# Side-chain swaps in a minibinder against a Flavobacterium cation-binding protein

Target, a cation-binding protein from Flavobacterium: MNLEKTLIKKENLGNLEKVLNSLHSDHQHSLELCWAIRVGIKQKIDPDRIKNYADWYYSNELAAHFEMEKEHIFPILGMENELVKKALTLQRKIKKHFTKNILIEKSLSRIEEDLEILIRFEERNIFAFIRNKMPSNQIIASLKNYSPEPNSQQWNDRFWQ

Starting binder, 66 residues in three helices: MSNRRRYMLIYFQFELFAAQDGPVSPATRERLRRLAREMEAAYRAGELTDEEYENVMRAYNRIMRK

In silico complex, binder last:
């Protein structure tokens, strides 16, 4: 009895960490974009090359990540929660920067600044809130074989490397 | 991406709201009903095991009984 209950608790903690690690992995890819933009601007890479990467990343990764957060993460805190309102405001600002067709280097700089701010804010505040809200004894069902899908997307023009 | 990550996130929502004292708002109830229909469709499609679906619906029913 006690051993079985202990094993169930370990599985629950593992499942939470798998979900949070998966979200953190998305964030690390976004921080790589932020780094690539900073390097590209500093090394005077053609802004169109930087913009092409940023737009590709937005279309293939970031837009879906934002929608997943709005549907599945932010409602955990509640859509009236002040942390959620701040995150949504940053998401809207970032989306707006991606629509700019002029002053590309300035919009790229805004993207990397605001995206890094958003990611740090989410990990420090929103993930912390979720972890503290989750009872330590709660049993999370057997999605224990969850694995992130292999990342099959690649960008060829890796100008920041 | 993966459907399994989405299912895990939906189940997390059910467990978190089930552990909450008192009823959820009407807007939340309607949103959770939509997510429960998505999980049922996933189960009928063979994307959830019997045990997984039973656990998901147990948490959901705890919310709706409040």
């Amino acid at each position: 009895m006690n051993l079985e209950k202990t094993l169930i608790k370990k599985e629950n903690l593992g499942n939470l960490e798998k979900v949070l690690n998966s979200l953190h992995s998305d964030h690390q890819h976004s921080l790589e974009l932020c780094w690539a933009i900073r390097v590209g601007i500093k090394q005077k890479i053609d802004p169109d090359r930087i913009k092409n990467y940023a737009d590709w990343y937005y279309s293939n990764e970031l837009a879906a990540h934002f929608e997943m957060e709005k549907e599945h993460i932010f409602p955990i805190l509640g859509m009236e929660n002040e942390l959620v309102k701040k995150a949504l405001t940053l998401q809207r600002k970032i989306k707006k920067h991606f629509t700019k067709n002029i002053l590309i280097e300035k919009s790229l700089s805004r993207i990397e600044e605001d995206l890094e701010i958003l990611i740090r804010f989410e990990e420090r505040n929103i993930f912390a809130f979720i972890r503290n809200k989750m009872p330590s004894n709660q049993i999370i069902a057997s999605l224990k074989n969850y694995s992130p899908e292999p990342n099959s997307q690649q960008w060829n023009d890796r100008f920041w490397q | 991406m993966s459907n399994r990550r989405r299912y895990m996130l939906i189940y997390f929502q059910f467990e978190l709201f089930a552990a909450q004292d008192g009823p959820v708002s009407p807007a939340t109830r309607e949103r959770l009903r939509r997510l429960a229909r998505e999980m049922e469709a996933a189960y009928r499609a063979g994307e959830l095991t019997d045990e997984e679906y039973e656990n998901v619906m147990r948490a959901y029913n705890r919310i709706m009984r409040k």

The site lay mainly on the target's helices, where Leu16, Val19, Met68, His72 and Ile76 offered packing surface, with polar Ser22 and Asp26 at one edge. The starting binder laid its first helix across this surface and also reached the target's C-terminal stretch around Ile140 and Leu143.

Every structure and outcome here was computed, and nothing was measured. Each trial made one or two swaps in the template, meaning the best binder up to that point.

## Trial 1: Tyr11 to Leu

The binder's Tyr11 rested on the target's Ile140 and Ala141 and hydrogen-bonded to the Ala141 backbone. The Leu variant was predicted to bind about as strongly as the template, which stayed unchanged. Leucine gave up those contacts and leaned on the target's Leu143, so the new packing may have offset the loss.

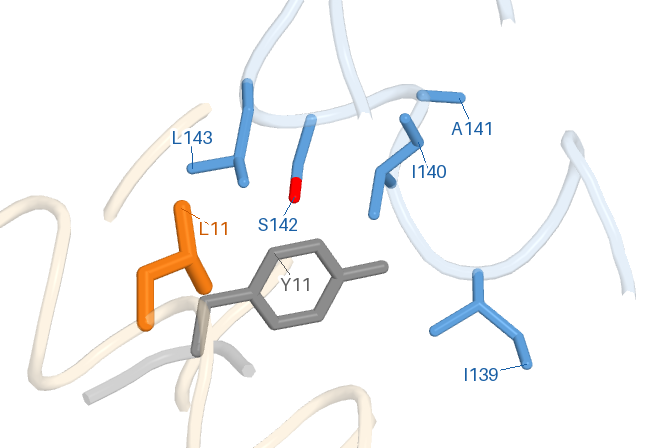
Tyr11 to Leu beside target Ile140, Ala141 and Leu143, with the old side chain gray, the new one orange and the target's residues blue. These views use one predicted model apiece and draw its polar contacts as dashes; the discussion ignores those that don't recur across predictions.

## Trial 2: Leu9 to Ile and Leu16 to Val

The binder's Leu9 lay against the target's Met68 and His72, and its Leu16 against the target's Ile76, Lys133 and Met134. The predicted effect on binding was favorable, and both swaps entered the template. Ile9 kept the same partners, Val16 kept only Lys133, and the binder's Leu35 reached the target's His72. These compact, branched side chains may have let the helix settle better, but neither swap was tested alone.

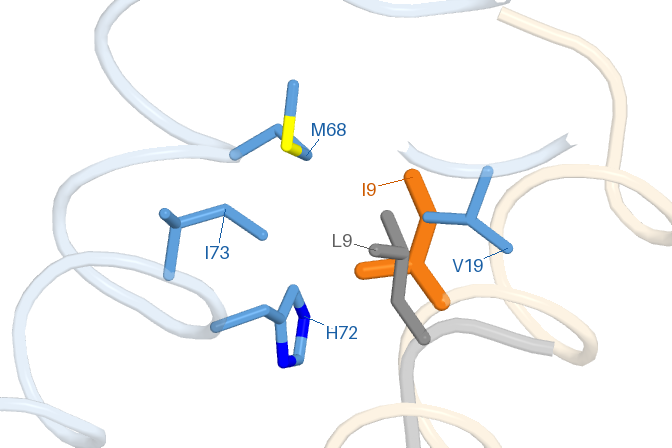
Leu9 to Ile near target Val19, Met68, His72 and Ile73.

## Trial 3: Arg31 to Trp

Arg31, on the binder's second helix, hydrogen-bonded to the backbone of the target's Glu71 and touched Pro75. With Trp, predicted affinity was far lower than the template's. The variant could not be placed reliably on the target. A rigid indole probably could not replace a flexible side chain that lay along a proline and offered a polar tip.

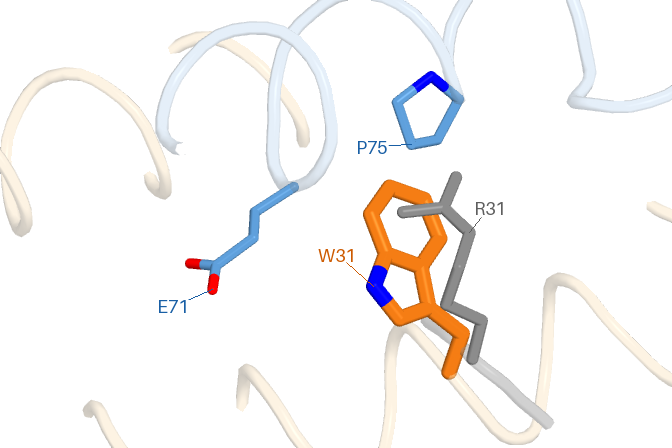
Arg31 to Trp near target Glu71 and Pro75.

## Trial 4: Phe17 to Trp

The binder's Phe17 sat against the target's Ile76. The computed call for Trp was that binding went down. It still touched Ile76, but the binder's Gln13 and Arg31 lost their hydrogen bonds to the target's His72 and Glu71. The larger ring may have nudged those neighbors out of position.

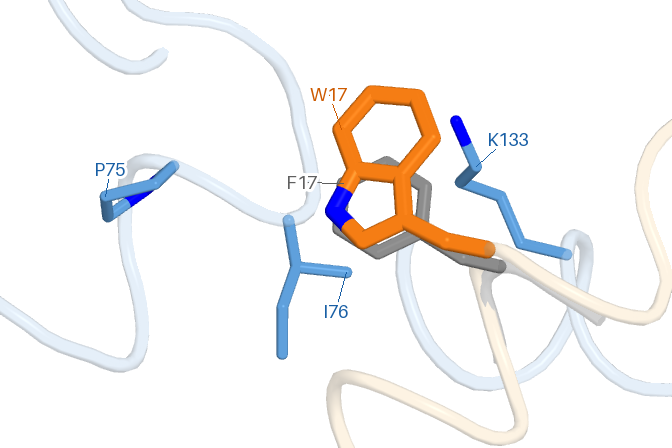
Phe17 to Trp near target Pro75, Ile76 and Lys133.

## Trial 5: Arg4 to Asp and Ile9 to Trp

The binder's Arg4 hydrogen-bonded to the backbone of the target's Lys144, while Ile9 nestled against the target's Met68 and His72. Modelled association was strongly disfavored relative to the template, and no dependable pose emerged. Tryptophan may have overfilled the space at position 9, or the charge reversal may have been costly; the trial could not separate them.

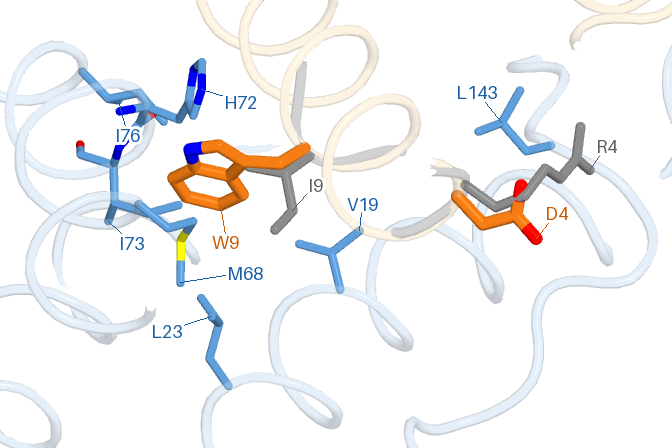
Arg4 to Asp and Ile9 to Trp, laid onto the earlier design's pose, with target Met68, His72 and Leu143.

## Trial 6: Met8 to Asp

The binder's Met8 touched the target's Val19, Leu143 and Tyr146. When Asp was introduced, predicted binding improved, and the variant became the template.

The binder shifted on the target. Asp8 formed a salt bridge with the target's Lys18 and used its backbone to hydrogen-bond to the target's Asn15, which the binder's Tyr11 and Glu15 now also reached. Trading hydrophobic packing for a charge often costs binding, but here the carboxylate found a partner, and the new seating probably contributed too.

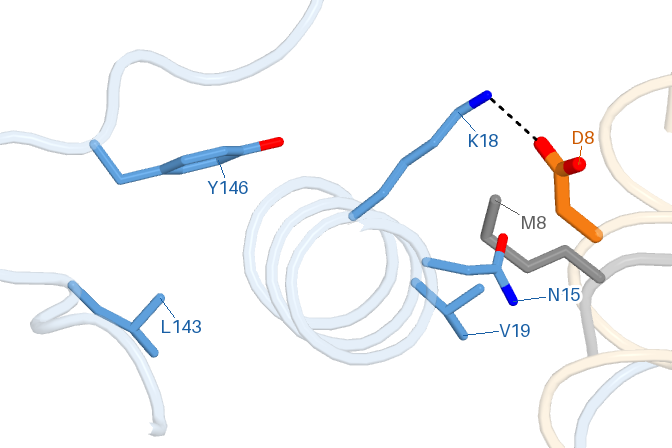
Met8 to Asp with target Asn15, Lys18, Val19, Leu143 and Tyr146.

## Trial 7: Arg31 to Trp

In the shifted pose, the binder's Arg31 rested on the target's Pro75. The Trp variant was predicted to bind far less strongly than the template. It kept the Pro75 contact, but the binder's Asp8, Phe12 and Gln13 lost contacts with the target's Asn15, Leu20 and Ile76, respectively. The bulky ring seemed to unsettle the first helix, which could also explain trial 3.

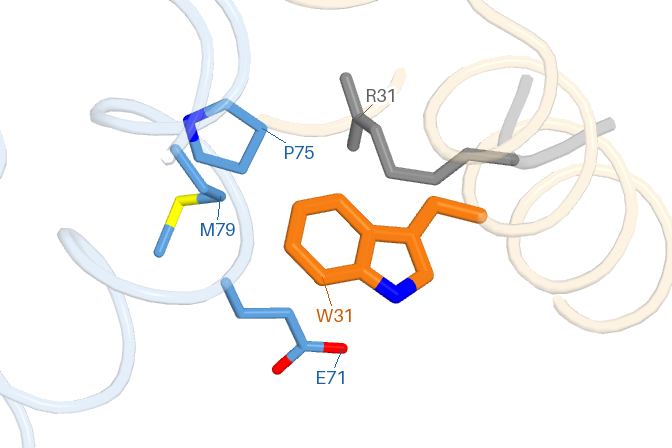
Arg31 to Trp near target Glu71, Pro75 and Met79.

## Trial 8: Phe17 to Val

The binder's Phe17 still lay on the target's Ile76. The computed effect of Val was strongly unfavorable. Valine made no lasting contact with the target, and the binder's Tyr11 and Phe12 slipped off the target's Asn15 and Ile73. It was probably too short to span the gap, so both a smaller and a larger side chain had fallen short of phenylalanine.

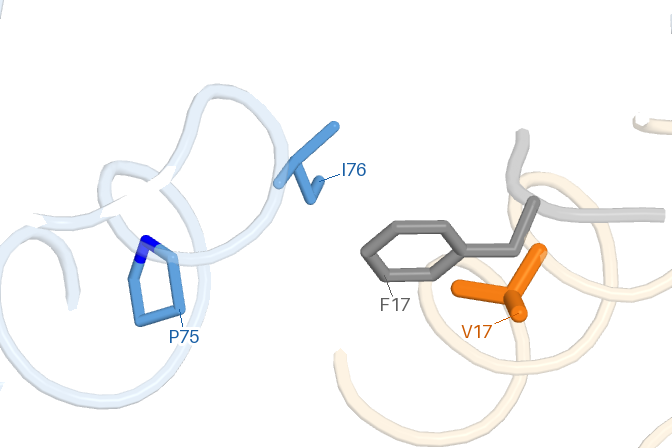
Phe17 to Val near target Pro75 and Ile76.

## Trial 9: Arg62 to His

Arg62, on the binder's third helix, only grazed the target's Lys5 and Ile8. With His, predicted affinity was far lower. Histidine settled against Ile8, and new hydrogen bonds formed to the target's Glu11 and Asn12, while the binder's Tyr11 and Phe12 left the target's Asn15 and Leu20. This mix of gains and losses did not explain so large a drop.

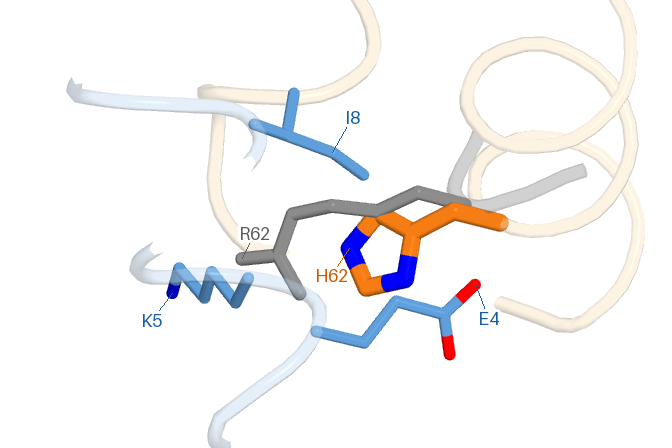
Arg62 to His near target Glu4, Lys5 and Ile8.

## Trial 10: Met1 to Leu

Met1, at the binder's N-terminus, touched the target's Met68. The computed call for Leu was that binding fell sharply. Leucine merely brushed the target's Ala64. The binder's Asp8 also lost its hydrogen bond to the target's Asn15, and Phe12 lost the target's Leu20 and Ile73. Methionine's longer reach may have helped pin this end of the binder down.

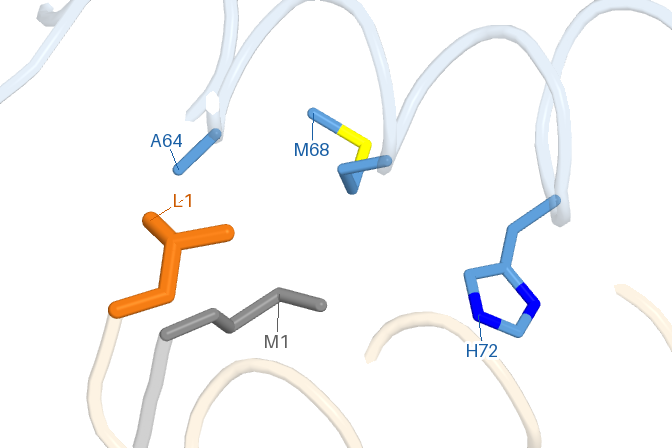
Met1 to Leu near target Ala64, Met68 and His72.

## Trial 11: Ile9 to Met

The binder's Ile9 lay against the target's Met68 and His72. With Met, modelled association was disfavored relative to the template. Methionine kept both partners and added the target's Val19 and Leu23, so broader contact did not mean a better prediction. Ordering a flexible side chain may have carried a cost, as may the approach of the binder's Glu38 to the target's like-charged Glu71.

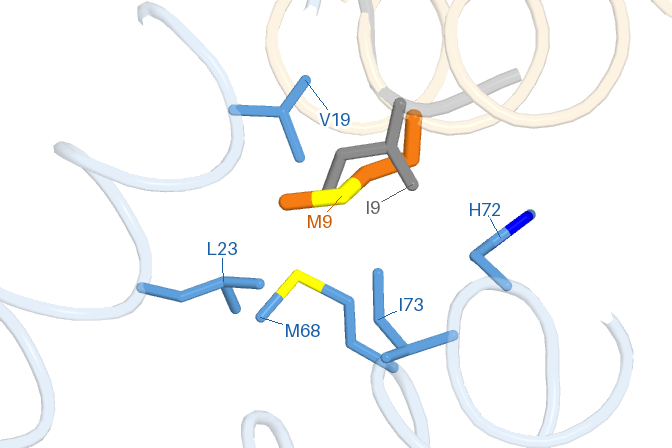
Ile9 to Met among target Val19, Leu23, Met68, His72 and Ile73.

## Trial 12: Ala18 to Phe

The binder's Ala18 had no consistent contact with the target. When Phe was introduced, predicted binding declined steeply, and the binder's placement became uncertain. The contacts offered no explanation, though a large ring in place of a methyl group could have crowded the interface or the binder's own helices.

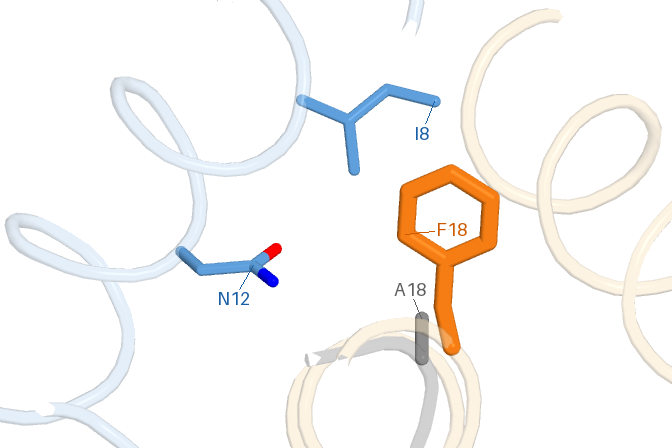
Ala18 to Phe near target Ile8 and Asn12.

## Trial 13: Arg5 to Lys

The binder's Arg5 hydrogen-bonded to the target's Ser22 and formed a salt bridge with its Asp26. The Lys variant was predicted to bind far less strongly than the template. Lysine kept both interactions, yet the binder's Asp8 lost its hydrogen bond to the target's Asn15, and Phe12 left the target's Leu20. Arginine's length and flat guanidinium group may have set the helix position in a way that charge alone could not.

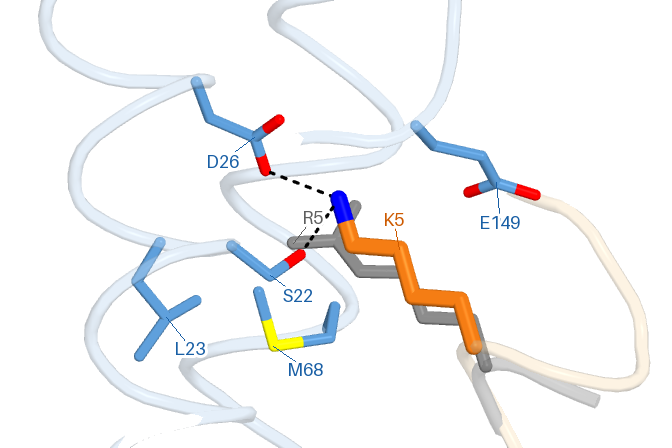
Arg5 to Lys near target Ser22, Leu23 and Asp26.

## Trial 14: Phe17 to Trp

This swap returned on the Asp8 template, with the binder's Phe17 against the target's Ile76. Its computed effect was strongly unfavorable. Tryptophan held on to Ile76, but the binder's Phe12 lost the target's Leu20. As in trial 4, the extra bulk seemed to disturb contacts elsewhere, although the visible change was small for such a drop.

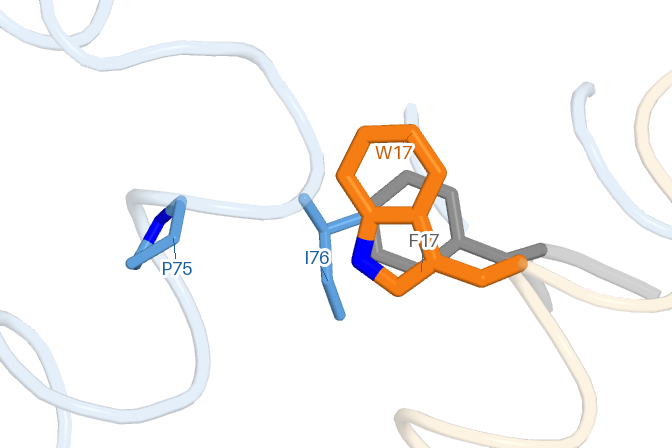
Phe17 to Trp near target Pro75 and Ile76.

## Trial 15: Ile9 to Ser and Tyr11 to Lys

The binder's Ile9 touched the target's Met68 and His72, and Tyr11 lay on the target's Asn15. Predicted affinity was far lower, and no reliable binding arrangement was found. Serine would strip hydrophobic packing from position 9, and lysine would replace a ring with a flexible charge. Either or both could have been responsible.

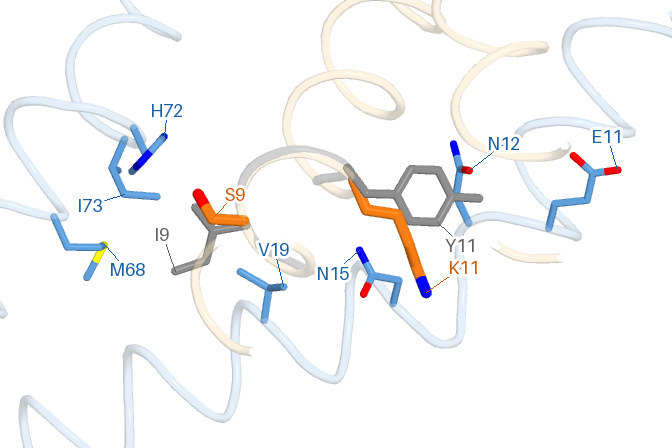
Ile9 to Ser and Tyr11 to Lys, laid onto the earlier design's pose, with target Asn15, Met68 and His72.

## Trial 16: Glu15 to Gln

The binder's Glu15 lay against the target's Asn12, Asn15 and Leu16 and hydrogen-bonded to Asn15. The computed call for Gln was that binding went up, and this variant became the template.

Glutamine hydrogen-bonded to both asparagines and stayed on Leu16. The binder's Ile9 gained the target's Val19, while Phe12 exchanged the target's Ile73 for Met134. An amide both donates and accepts hydrogen bonds and is cheaper to bury than a carboxylate, which likely suited these neutral partners.

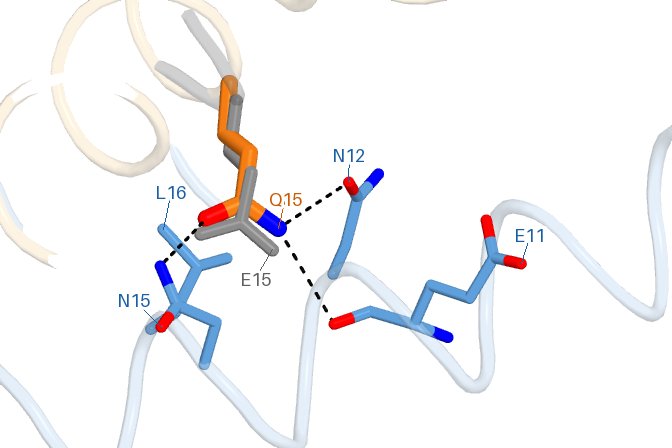
Glu15 to Gln near target Glu11, Asn12, Asn15 and Leu16.

## Trial 17: Tyr11 to Leu and Phe12 to Leu

The binder's Tyr11 rested on the target's Asn15, and Phe12 sat among the target's Leu16, Val19, Leu20, Ile76, Ile130 and Met134. Modelled association was disfavored relative to the template. Leu11 scarcely reached Asn15, and Leu12 retained only Leu16, Val19 and Ile76. The binder's Arg58 also lost its salt bridge to the target's Glu11. Reduced packing was a plausible cause, but this trial alone could not say which swap mattered.

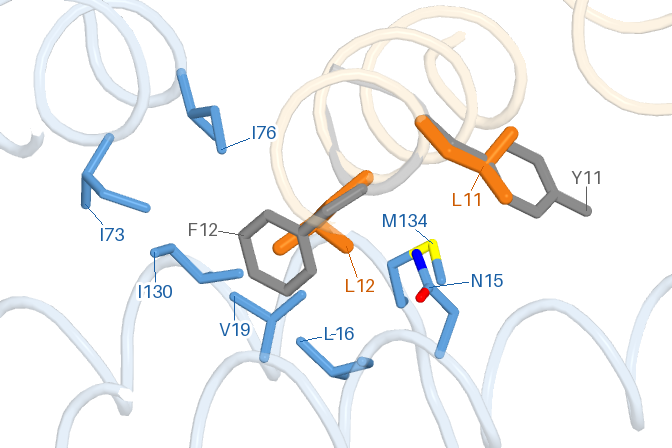
Tyr11 to Leu and Phe12 to Leu with target Asn15, Leu16, Val19, Ile76, Ile130 and Met134.

## Trial 18: Phe12 to Leu

Here only the binder's Phe12 changed, in the same hydrophobic pocket of the target. When Leu was introduced, predicted binding declined. Contacts with the target's Leu20, Ile130 and Met134 vanished from position 12 again, as did the salt bridge from the binder's Arg58. This swap was therefore sufficient for a decline, probably because leucine underfilled a pocket that suited a phenyl ring.

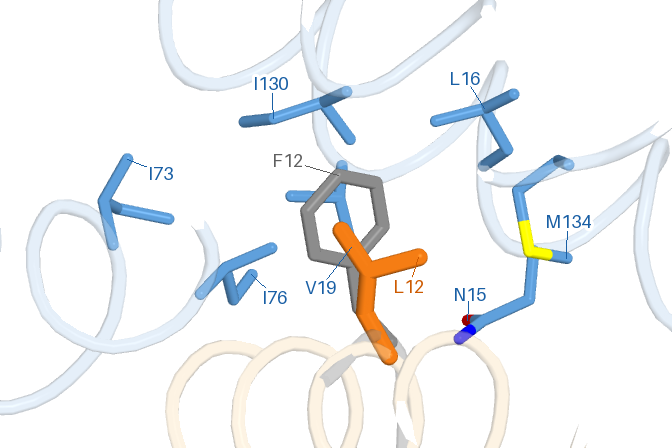
Phe12 to Leu among target Leu16, Val19, Ile76, Ile130 and Met134.

## Trial 19: Arg6 to Leu

The binder's Arg6 formed a salt bridge with the target's Glu71 and a hydrogen bond to its His72. The Leu variant was predicted to bind far less strongly than the template. Leucine could only lean on His72. The binder's Arg5 let go of the target's Ser22 and Asp26, which the binder's Arg4 and Ser2 took up instead. Losing one polar anchor apparently rearranged this whole end of the interface.

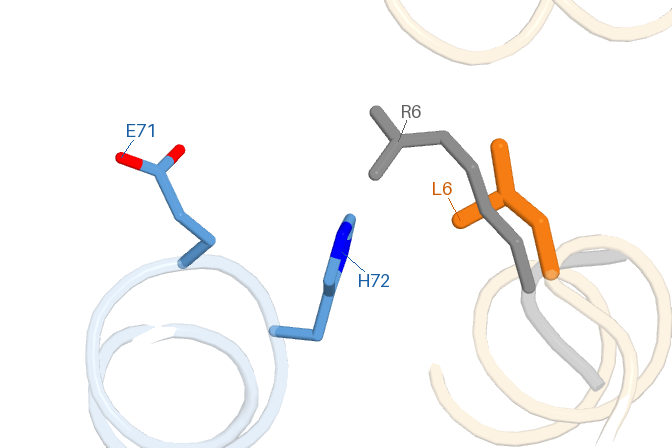
Arg6 to Leu near target Glu71 and His72.

## The resulting design

The best design came from trial 16 and carried Met8 to Asp, Leu9 to Ile, Glu15 to Gln and Leu16 to Val. It was predicted to bind far better than the starting binder, with a confidently modelled interface.

Final sequence: MSNRRRYDIIYFQFQVFAAQDGPVSPATRERLRRLAREMEAAYRAGELTDEEYENVMRAYNRIMRK

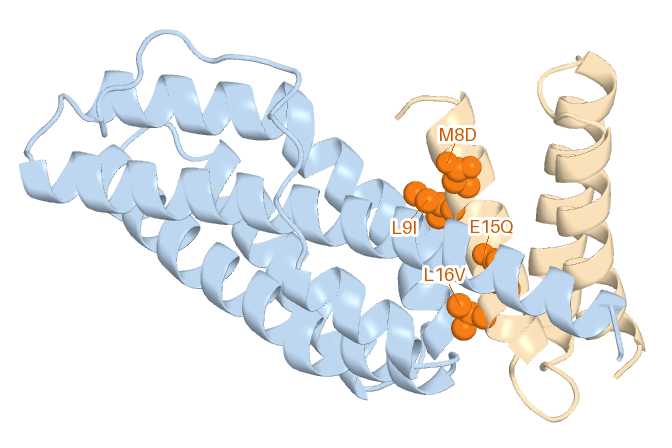
The whole final complex, with the target pale blue, the binder pale orange and the side chains that differ from the start as orange spheres.

## What this target wants from a binder

The predictions favored a first helix with a closely fitted hydrophobic center. They preferred Phe at binder position 12, in the target pocket around Leu16, Val19 and Leu20, and Phe at 17, against the target's Ile76. At 9 they preferred Ile to Met, against the target's Met68 and His72, although Ile was only ever introduced together with Val16.

Around that center, they favored matched polar groups: binder Asp8 for the target's Lys18, Gln15 for its Asn12 and Asn15, Arg5 for its Ser22 and Asp26, and Arg6 for its Glu71 and His72. Binder Gln13 also hydrogen-bonded to the target's His72, but was never varied.

They argued against added aromatic bulk at binder positions 17, 18 and 31, against shrinking Phe12 or Phe17, and against casual changes at the rim, where replacing Met1, Arg5 or Arg62 was costly. Several disfavored swaps kept or gained local contacts while loosening Asp8 or Phe12, so a side chain is best judged by how the whole helix sits afterward.